Biochemist: A phenylalanine sits on a strand beside the helices of our target, a bacterial plasmid stabilization protein.

The target sequence is: MIPYSFHPEAEAELVGAALFYESRMVGLGRAFATEVERTVSLIREHPDAGSPAGLPHRQMRVHRFPYSVVYRRDQESLLILAVAHQRRHPGYWRRRV

The starting minibinder is: MSEETERRQRKAIEEQLRKLGVPPTPEALDEILREFRKRVPPADQENSSALGLYILTQDFANQ

The predicted pose of the binder on its target:
């Protein structure tokens, strides 16, 4: 599979959302993290499958949760730029490098 | 795995356990990291450990 990394702010978004969901219902944070993991795996298998989010950025919806994984391809690797809640302003992550 | 990466991973696990209400003892951190190294391919252990670490930390907290 293609190598990938999380932008530090995307990592914080992932962990913060998972902890929030877990605080609301036991098991929900784990379910969220699992669905994000599945989404990242799909991106790694099919980097071009995500919807355009202002090229070179793409996004893929996280199943069951109001989040998308925002990413871009850098040569032979992927950078996960955001784990973005659908209510956030579109493109708030654009200055992440 | 680099020493700096392991240090960051231990810090992340500690903060997550604390927020989950579980004491972040050295023994807990060692167990979670042992499972992480066992389950996660070596190529992924340096670059993007957040998903695997959170899931394993949450599983530990639920024991």
């Amino acid at each position: 599979m293609i190598p990938y990394s999380f932008h530090p702010e995307a990592e914080a978004e992932l962990v913060g959302a998972a902890l929030f969901y877990e605080s609301r219902m036991v098991g929900l944070g784990r379910a969220f993290a699992t669905e994000v993991e599945r989404t990242v795996s799909l991106i790694r298998e099919h980097p071009d499958a995500g919807s355009p989010a202002g090229l070179p950025h793409r996004q893929m919806r996280v199943h069951r949760f109001p989040y998308s994984v925002v990413y871009r391809r850098d040569q032979e690797s992927l950078l996960i730029l955001a784990v973005a809640h659908q209510r956030r302003h579109p493109g708030y992550w654009r200055r992440r490098v | 795995m680099s020493e700096e990466t392991e240090r960051r991973q231990r810090k992340a696990i500690e903060e997550q356990l604390r927020k989950l209400g579980v004491p972040p003892t050295p023994e807990a951190l060692d167990e979670i990291l042992r499972e992480f190294r066992k389950r996660v391919p070596p190529a992924d252990q340096e670059n993007s450990s957040a998903l695997g670490l959170y899931i394993l930390t949450q599983d530990f907290a639920n024991q």

How do they meet?

Structural biologist: That is target Phe6, and binder Leu51, on helix 4, rests against it. Binder helix 1, helix 3 and a loop add further contacts. All structures and outcomes here are computed predictions, with nothing measured in a lab.

Biochemist: What does p.Asn47Ser + p.Ile55Val + p.Gln58Asn + p.Asp59Glu do to the binder?

Structural biologist: The modelled interaction gets much weaker, with no reliable placement. Originally, Asn47 skims the target strand, Ile55 meets target Ala33 and Glu37, Gln58 meets Glu22 and Arg30, and Asp59 forms a salt bridge with Arg30. Altered side-chain lengths may spoil that fit, but no single swap can be blamed.

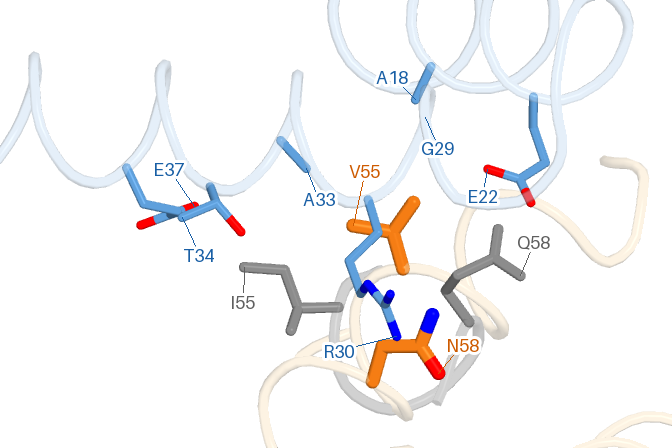
Binder p.Ile55Val + p.Gln58Asn, old side chains gray and new orange, with target residues including Glu22, Arg30, Ala33 and Glu37 in blue. In every panel, a dashed line is a polar contact in that particular model; the text follows the consensus of the predictions, so the two can differ.

Biochemist: And p.Tyr54Phe, on helix 4?

Structural biologist: It is predicted to diminish binding greatly. Either ring lies against target Ala18, Leu19 and Ala33. Binder Gln58 gains a hydrogen bond to target Glu22, while Gln16 loses target Val15. These changes hardly explain why removing a hydroxyl costs so much.

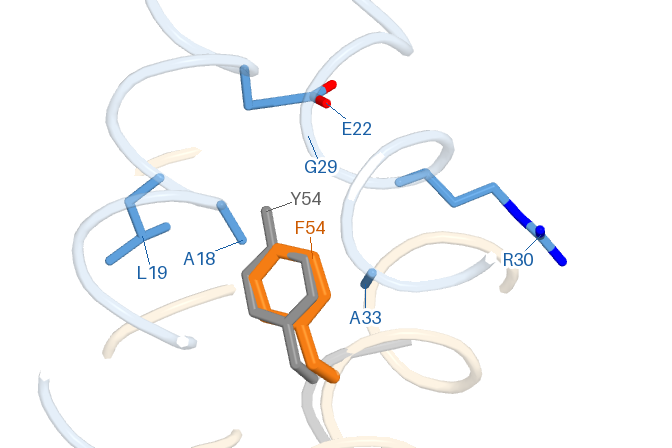
Binder p.Tyr54Phe beside target Ala18, Leu19 and Ala33.

Biochemist: What about p.Gln9Asn, on helix 1?

Structural biologist: The modelled interaction gets stronger, so this becomes the baseline for later steps. Neither amide steadily touches the target, but binder Asn47 gains a backbone-to-backbone hydrogen bond with target Phe6, suggesting an indirect effect.

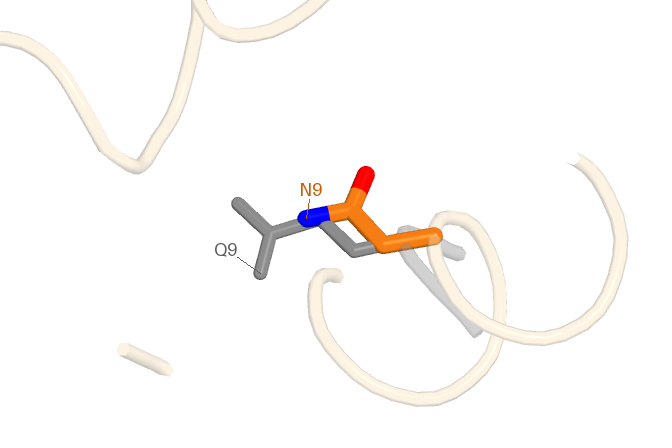
Binder p.Gln9Asn, with no target residue near enough to draw.

Biochemist: How does p.Gln58Ala fare?

Structural biologist: Predicted binding diminishes. Glutamine reaches target Glu22 and Arg30, whereas alanine, presumably too short, makes no lasting contact. The new bond to target Phe6 and the contact between binder Gln16 and target Val15 also disappear.

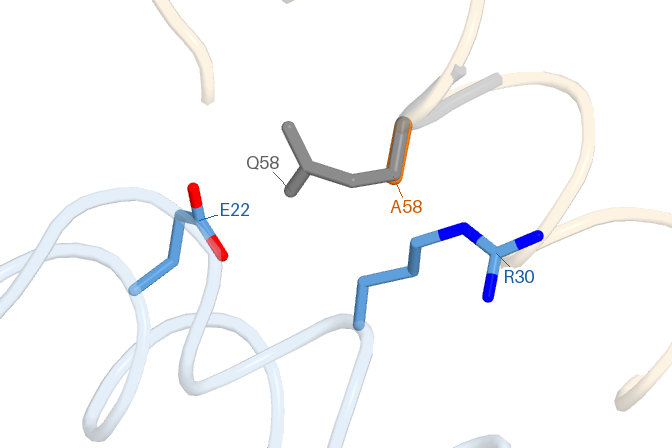
Binder p.Gln58Ala with target Glu22 and Arg30.

Biochemist: Take p.Leu51Ile + p.Tyr54Phe + p.Ile55Leu + p.Asp59Glu.

Structural biologist: That gives a far weaker modelled interaction, and the binder's position becomes uncertain. In the baseline, Leu51 nestles among target Phe6, Leu14, Val36, Glu37 and Val40. Shifted branching could disturb this, though the step also includes p.Tyr54Phe, already costly alone.

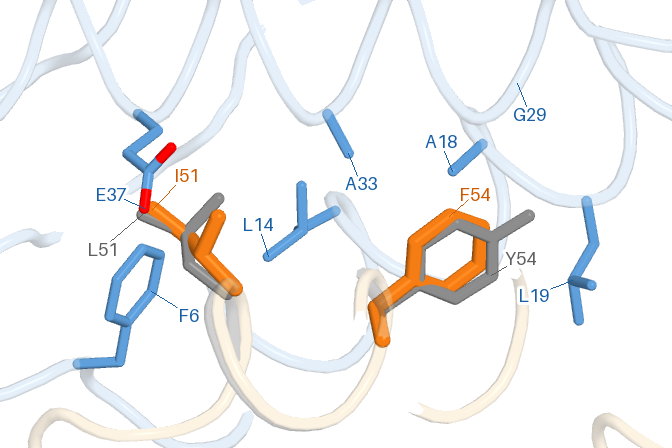
Binder p.Leu51Ile + p.Tyr54Phe near target Phe6, Leu14, Ala18 and Leu19.

Biochemist: What follows from p.Leu20Ala + p.Asp44Ser + p.Tyr54Trp + p.Asn62Leu?

Structural biologist: Expected binding diminishes sharply, leaving no dependable arrangement to inspect. The swaps shorten Leu20, which touches target Leu19 and Glu22, remove the charge paired with target Arg44, enlarge the ring at 54 and replace a peripheral amide. Their effects cannot be separated.

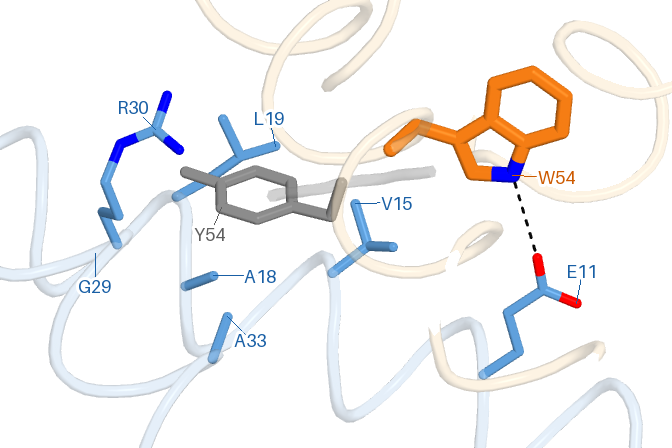
Binder p.Tyr54Trp with target Val15, Ala18, Leu19 and Ala33.

Biochemist: And p.Ala50Ile, on helix 4?

Structural biologist: The modelled interaction gets weaker. Alanine touches target Glu11, and isoleucine adds Phe6, Leu14 and Val15. However, binder helix 1 loses contacts with target Val15 and Glu22, and Asn47 loses its bond to Phe6. Branching close to the backbone may nudge the binder aside.

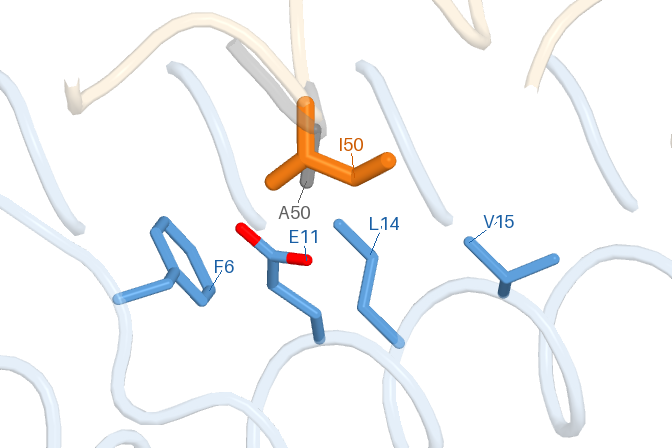
Binder p.Ala50Ile among target Phe6, Glu11, Leu14 and Val15.

Biochemist: What happens with p.Leu51Trp?

Structural biologist: Binding is predicted to diminish steeply, and no trustworthy complex emerges. Leucine fills the largely hydrophobic hollow around target Phe6, Leu14, Val36 and Val40, where an indole is probably too bulky.

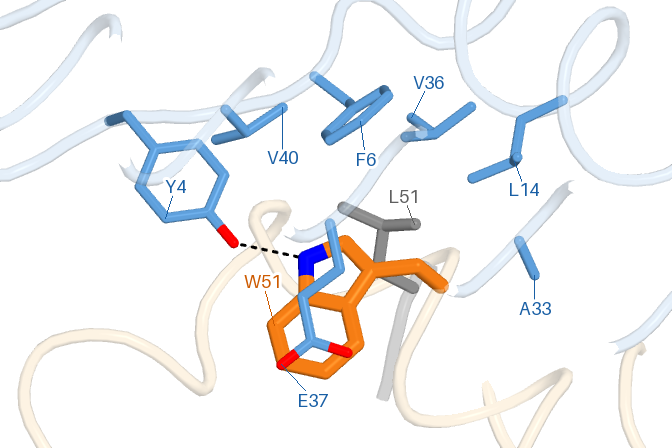
Binder p.Leu51Trp among target Phe6, Leu14, Val36 and Val40.

Biochemist: And in the loop, p.Asn47Thr?

Structural biologist: Predicted binding is essentially unchanged, so the baseline keeps asparagine. In place of the backbone bond with target Phe6, threonine hydrogen-bonds to the backbone of Tyr4 and leans on Ser5, apparently an even trade.

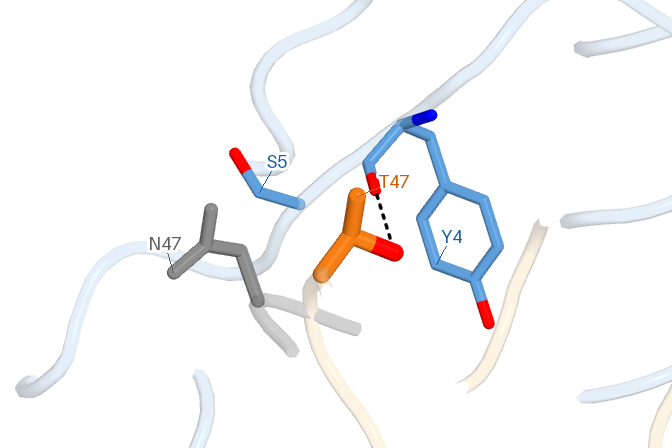
Binder p.Asn47Thr beside target Tyr4 and Ser5.

Biochemist: Next door, what does p.Ser48Met do?

Structural biologist: It makes the modelled interaction much weaker, with no settled docking. Serine lies against target Tyr4 and hydrogen-bonds to it through its own backbone. Such a close approach may leave room only for a small side chain.

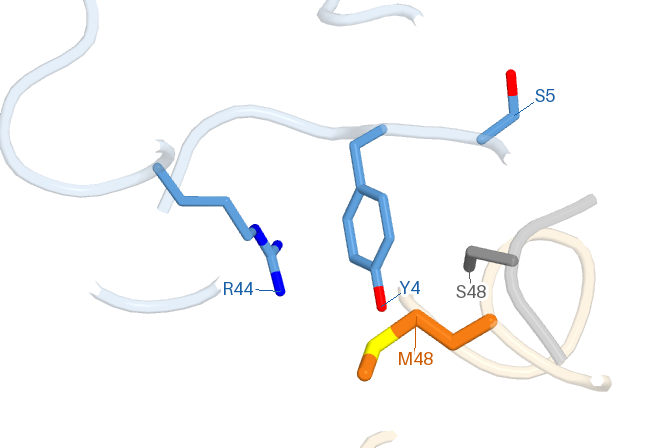
Binder p.Ser48Met near target Tyr4, Ser5 and Arg44.

Biochemist: How about p.Gln16Tyr + p.Asn47Gln + p.Ser48Ile + p.Asn62His?

Structural biologist: Predicted binding diminishes greatly. Tyr16 keeps target Val15 and adds a hydrogen bond to Glu11, Gln47 trades target Phe6 for Pro3 and Tyr4, and position 62 stays marginal. Ile48 loses serine's hold on Tyr4, consistent with a need for smallness, although this step doesn't isolate it.

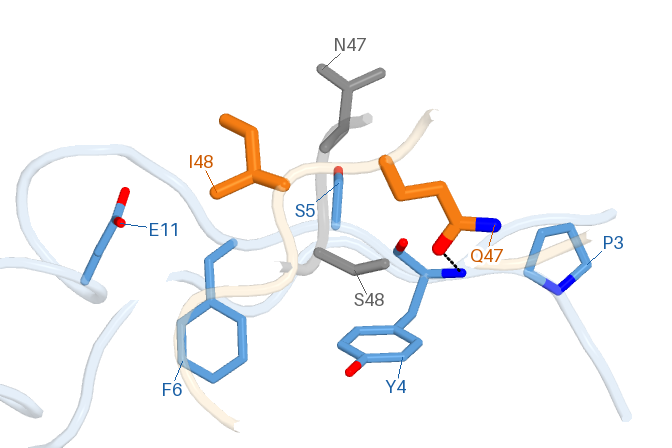
Binder p.Asn47Gln + p.Ser48Ile along target Pro3, Tyr4, Ser5 and Phe6.

Biochemist: What of p.Gln16Leu, on helix 1?

Structural biologist: This swap is predicted to boost binding and joins Asn9 in the baseline. Leucine only grazes target Val15, where glutamine rests firmly. Binder Tyr54 gains target Gly29, while Leu20 loses Glu22 and Asn47 loses its Phe6 bond. The contacts offer no clear explanation.

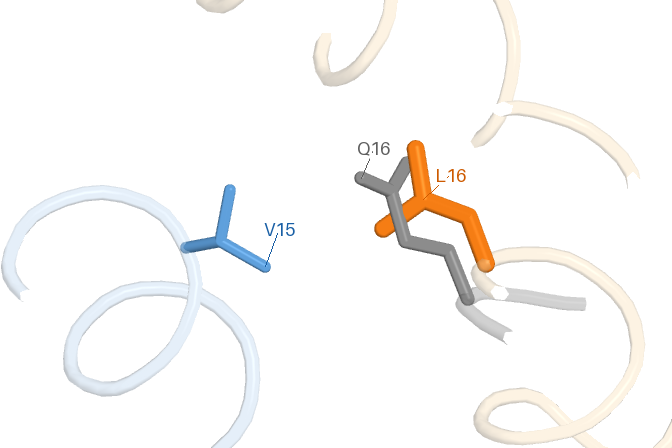
Binder p.Gln16Leu beside target Val15.

Biochemist: And p.Tyr54Arg?

Structural biologist: The modelled interaction becomes far weaker, and the binder cannot be placed with confidence. Tyrosine covers target Ala18, Leu19, Gly29 and Ala33, a nonpolar patch that probably accommodates a charge poorly.

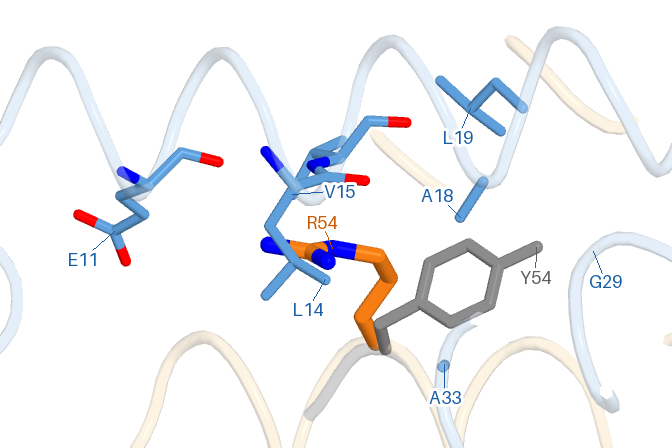
Binder p.Tyr54Arg, laid onto the earlier design's pose, near target Ala18, Leu19, Gly29 and Ala33.

Biochemist: Consider p.Asp44Thr + p.Ala50Met + p.Gln58Ala + p.Asn62Asp.

Structural biologist: Together they diminish predicted binding substantially. Met50 adds target Val15 to Glu11, but Thr44 forfeits the salt bridge to target Arg44, Ala58 retains only Arg30, and Asp62 merely brushes Val26. Binder Leu51 also exchanges target Val40 for Ala33. The lost polar contacts may outweigh the added packing.

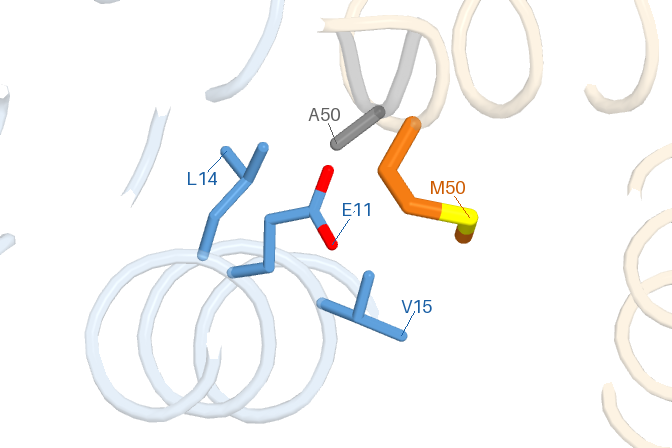
Binder p.Ala50Met with target Glu11, Leu14 and Val15.

Biochemist: Consider p.Leu20Met + p.Asn47Gln + p.Ala50Phe + p.Tyr54Met.

Structural biologist: The modelled interaction gets stronger, and all four enter the baseline. Phe50 extends beyond target Glu11 to Phe6 and Leu14, while Met54 leaves tyrosine's patch for Val15. Met20 keeps target Leu19, and Gln47 now meets Pro3. Binder Ser48 and Leu51 gain backbone hydrogen bonds to target Tyr4, though Leu51 releases Leu14 and Val36, and binder Lys19 releases Leu19. The binder seems to settle toward the strand, with no swap individually earning the credit.

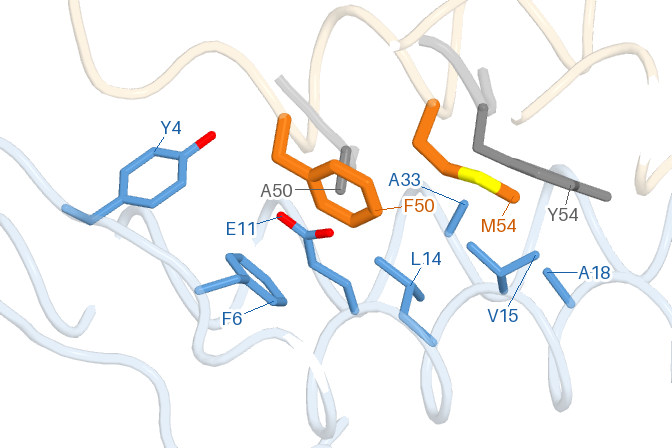
Binder p.Tyr54Met + p.Ala50Phe near target Phe6, Glu11, Leu14 and Val15.

Biochemist: What does p.Phe50Leu do?

Structural biologist: It is predicted to diminish binding markedly. Leucine still touches target Phe6, Glu11 and Leu14, but binder Leu51 returns to Leu14 and Val36, and it and Ser48 lose their backbone bonds to Tyr4. Perhaps the flat ring supports an arrangement that aliphatic side chains do not.

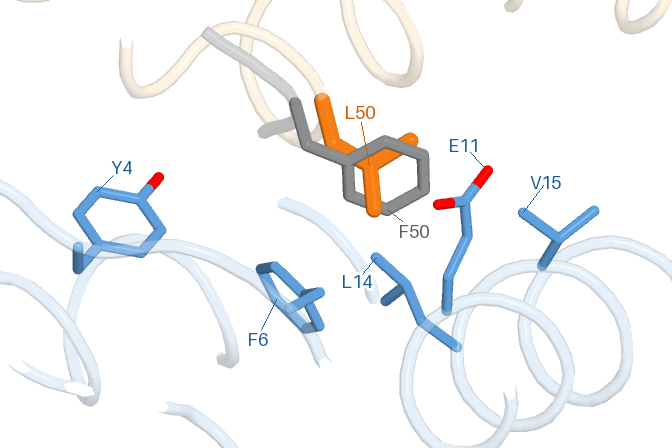
Binder p.Phe50Leu with target Tyr4, Phe6, Glu11 and Leu14.

Biochemist: Which design comes out best?

Structural biologist: The one carrying p.Gln9Asn + p.Gln16Leu + p.Leu20Met + p.Asn47Gln + p.Ala50Phe + p.Tyr54Met. Its interface is confidently predicted, and its modelled interaction is far stronger than the starting design's.

Its sequence is: MSEETERRNRKAIEELLRKMGVPPTPEALDEILREFRKRVPPADQEQSSFLGLMILTQDFANQ

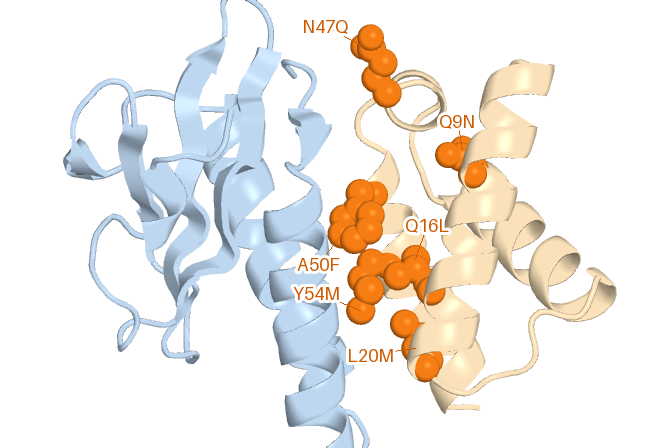
The final complex, target pale blue and binder pale orange, with side chains that differ from the start as orange spheres.

Biochemist: So what does this target want from a binder?

Structural biologist: The predictions favor a hydrophobic face on helix 4: aromatic Phe50 against target Phe6 and Leu14, Leu51 against Tyr4, Phe6 and Val40, and Ile55 over Ala33. A small Ser48 appears to let the loop hydrogen-bond to target Tyr4, while nonpolar residues at 16, 20 and 54 cover target Val15 and Leu19. At the rim, binder Asp44 and Asp59 pair with target Arg44 and Arg30, and Gln58 has the length to reach Glu22 and Arg30.

They disfavor bulk at 48, tryptophan at 51, isoleucine or leucine at 50, alanine at 58, and phenylalanine or arginine in place of Tyr54. Methionine at 54 is supported only alongside its companion swaps, including Phe50.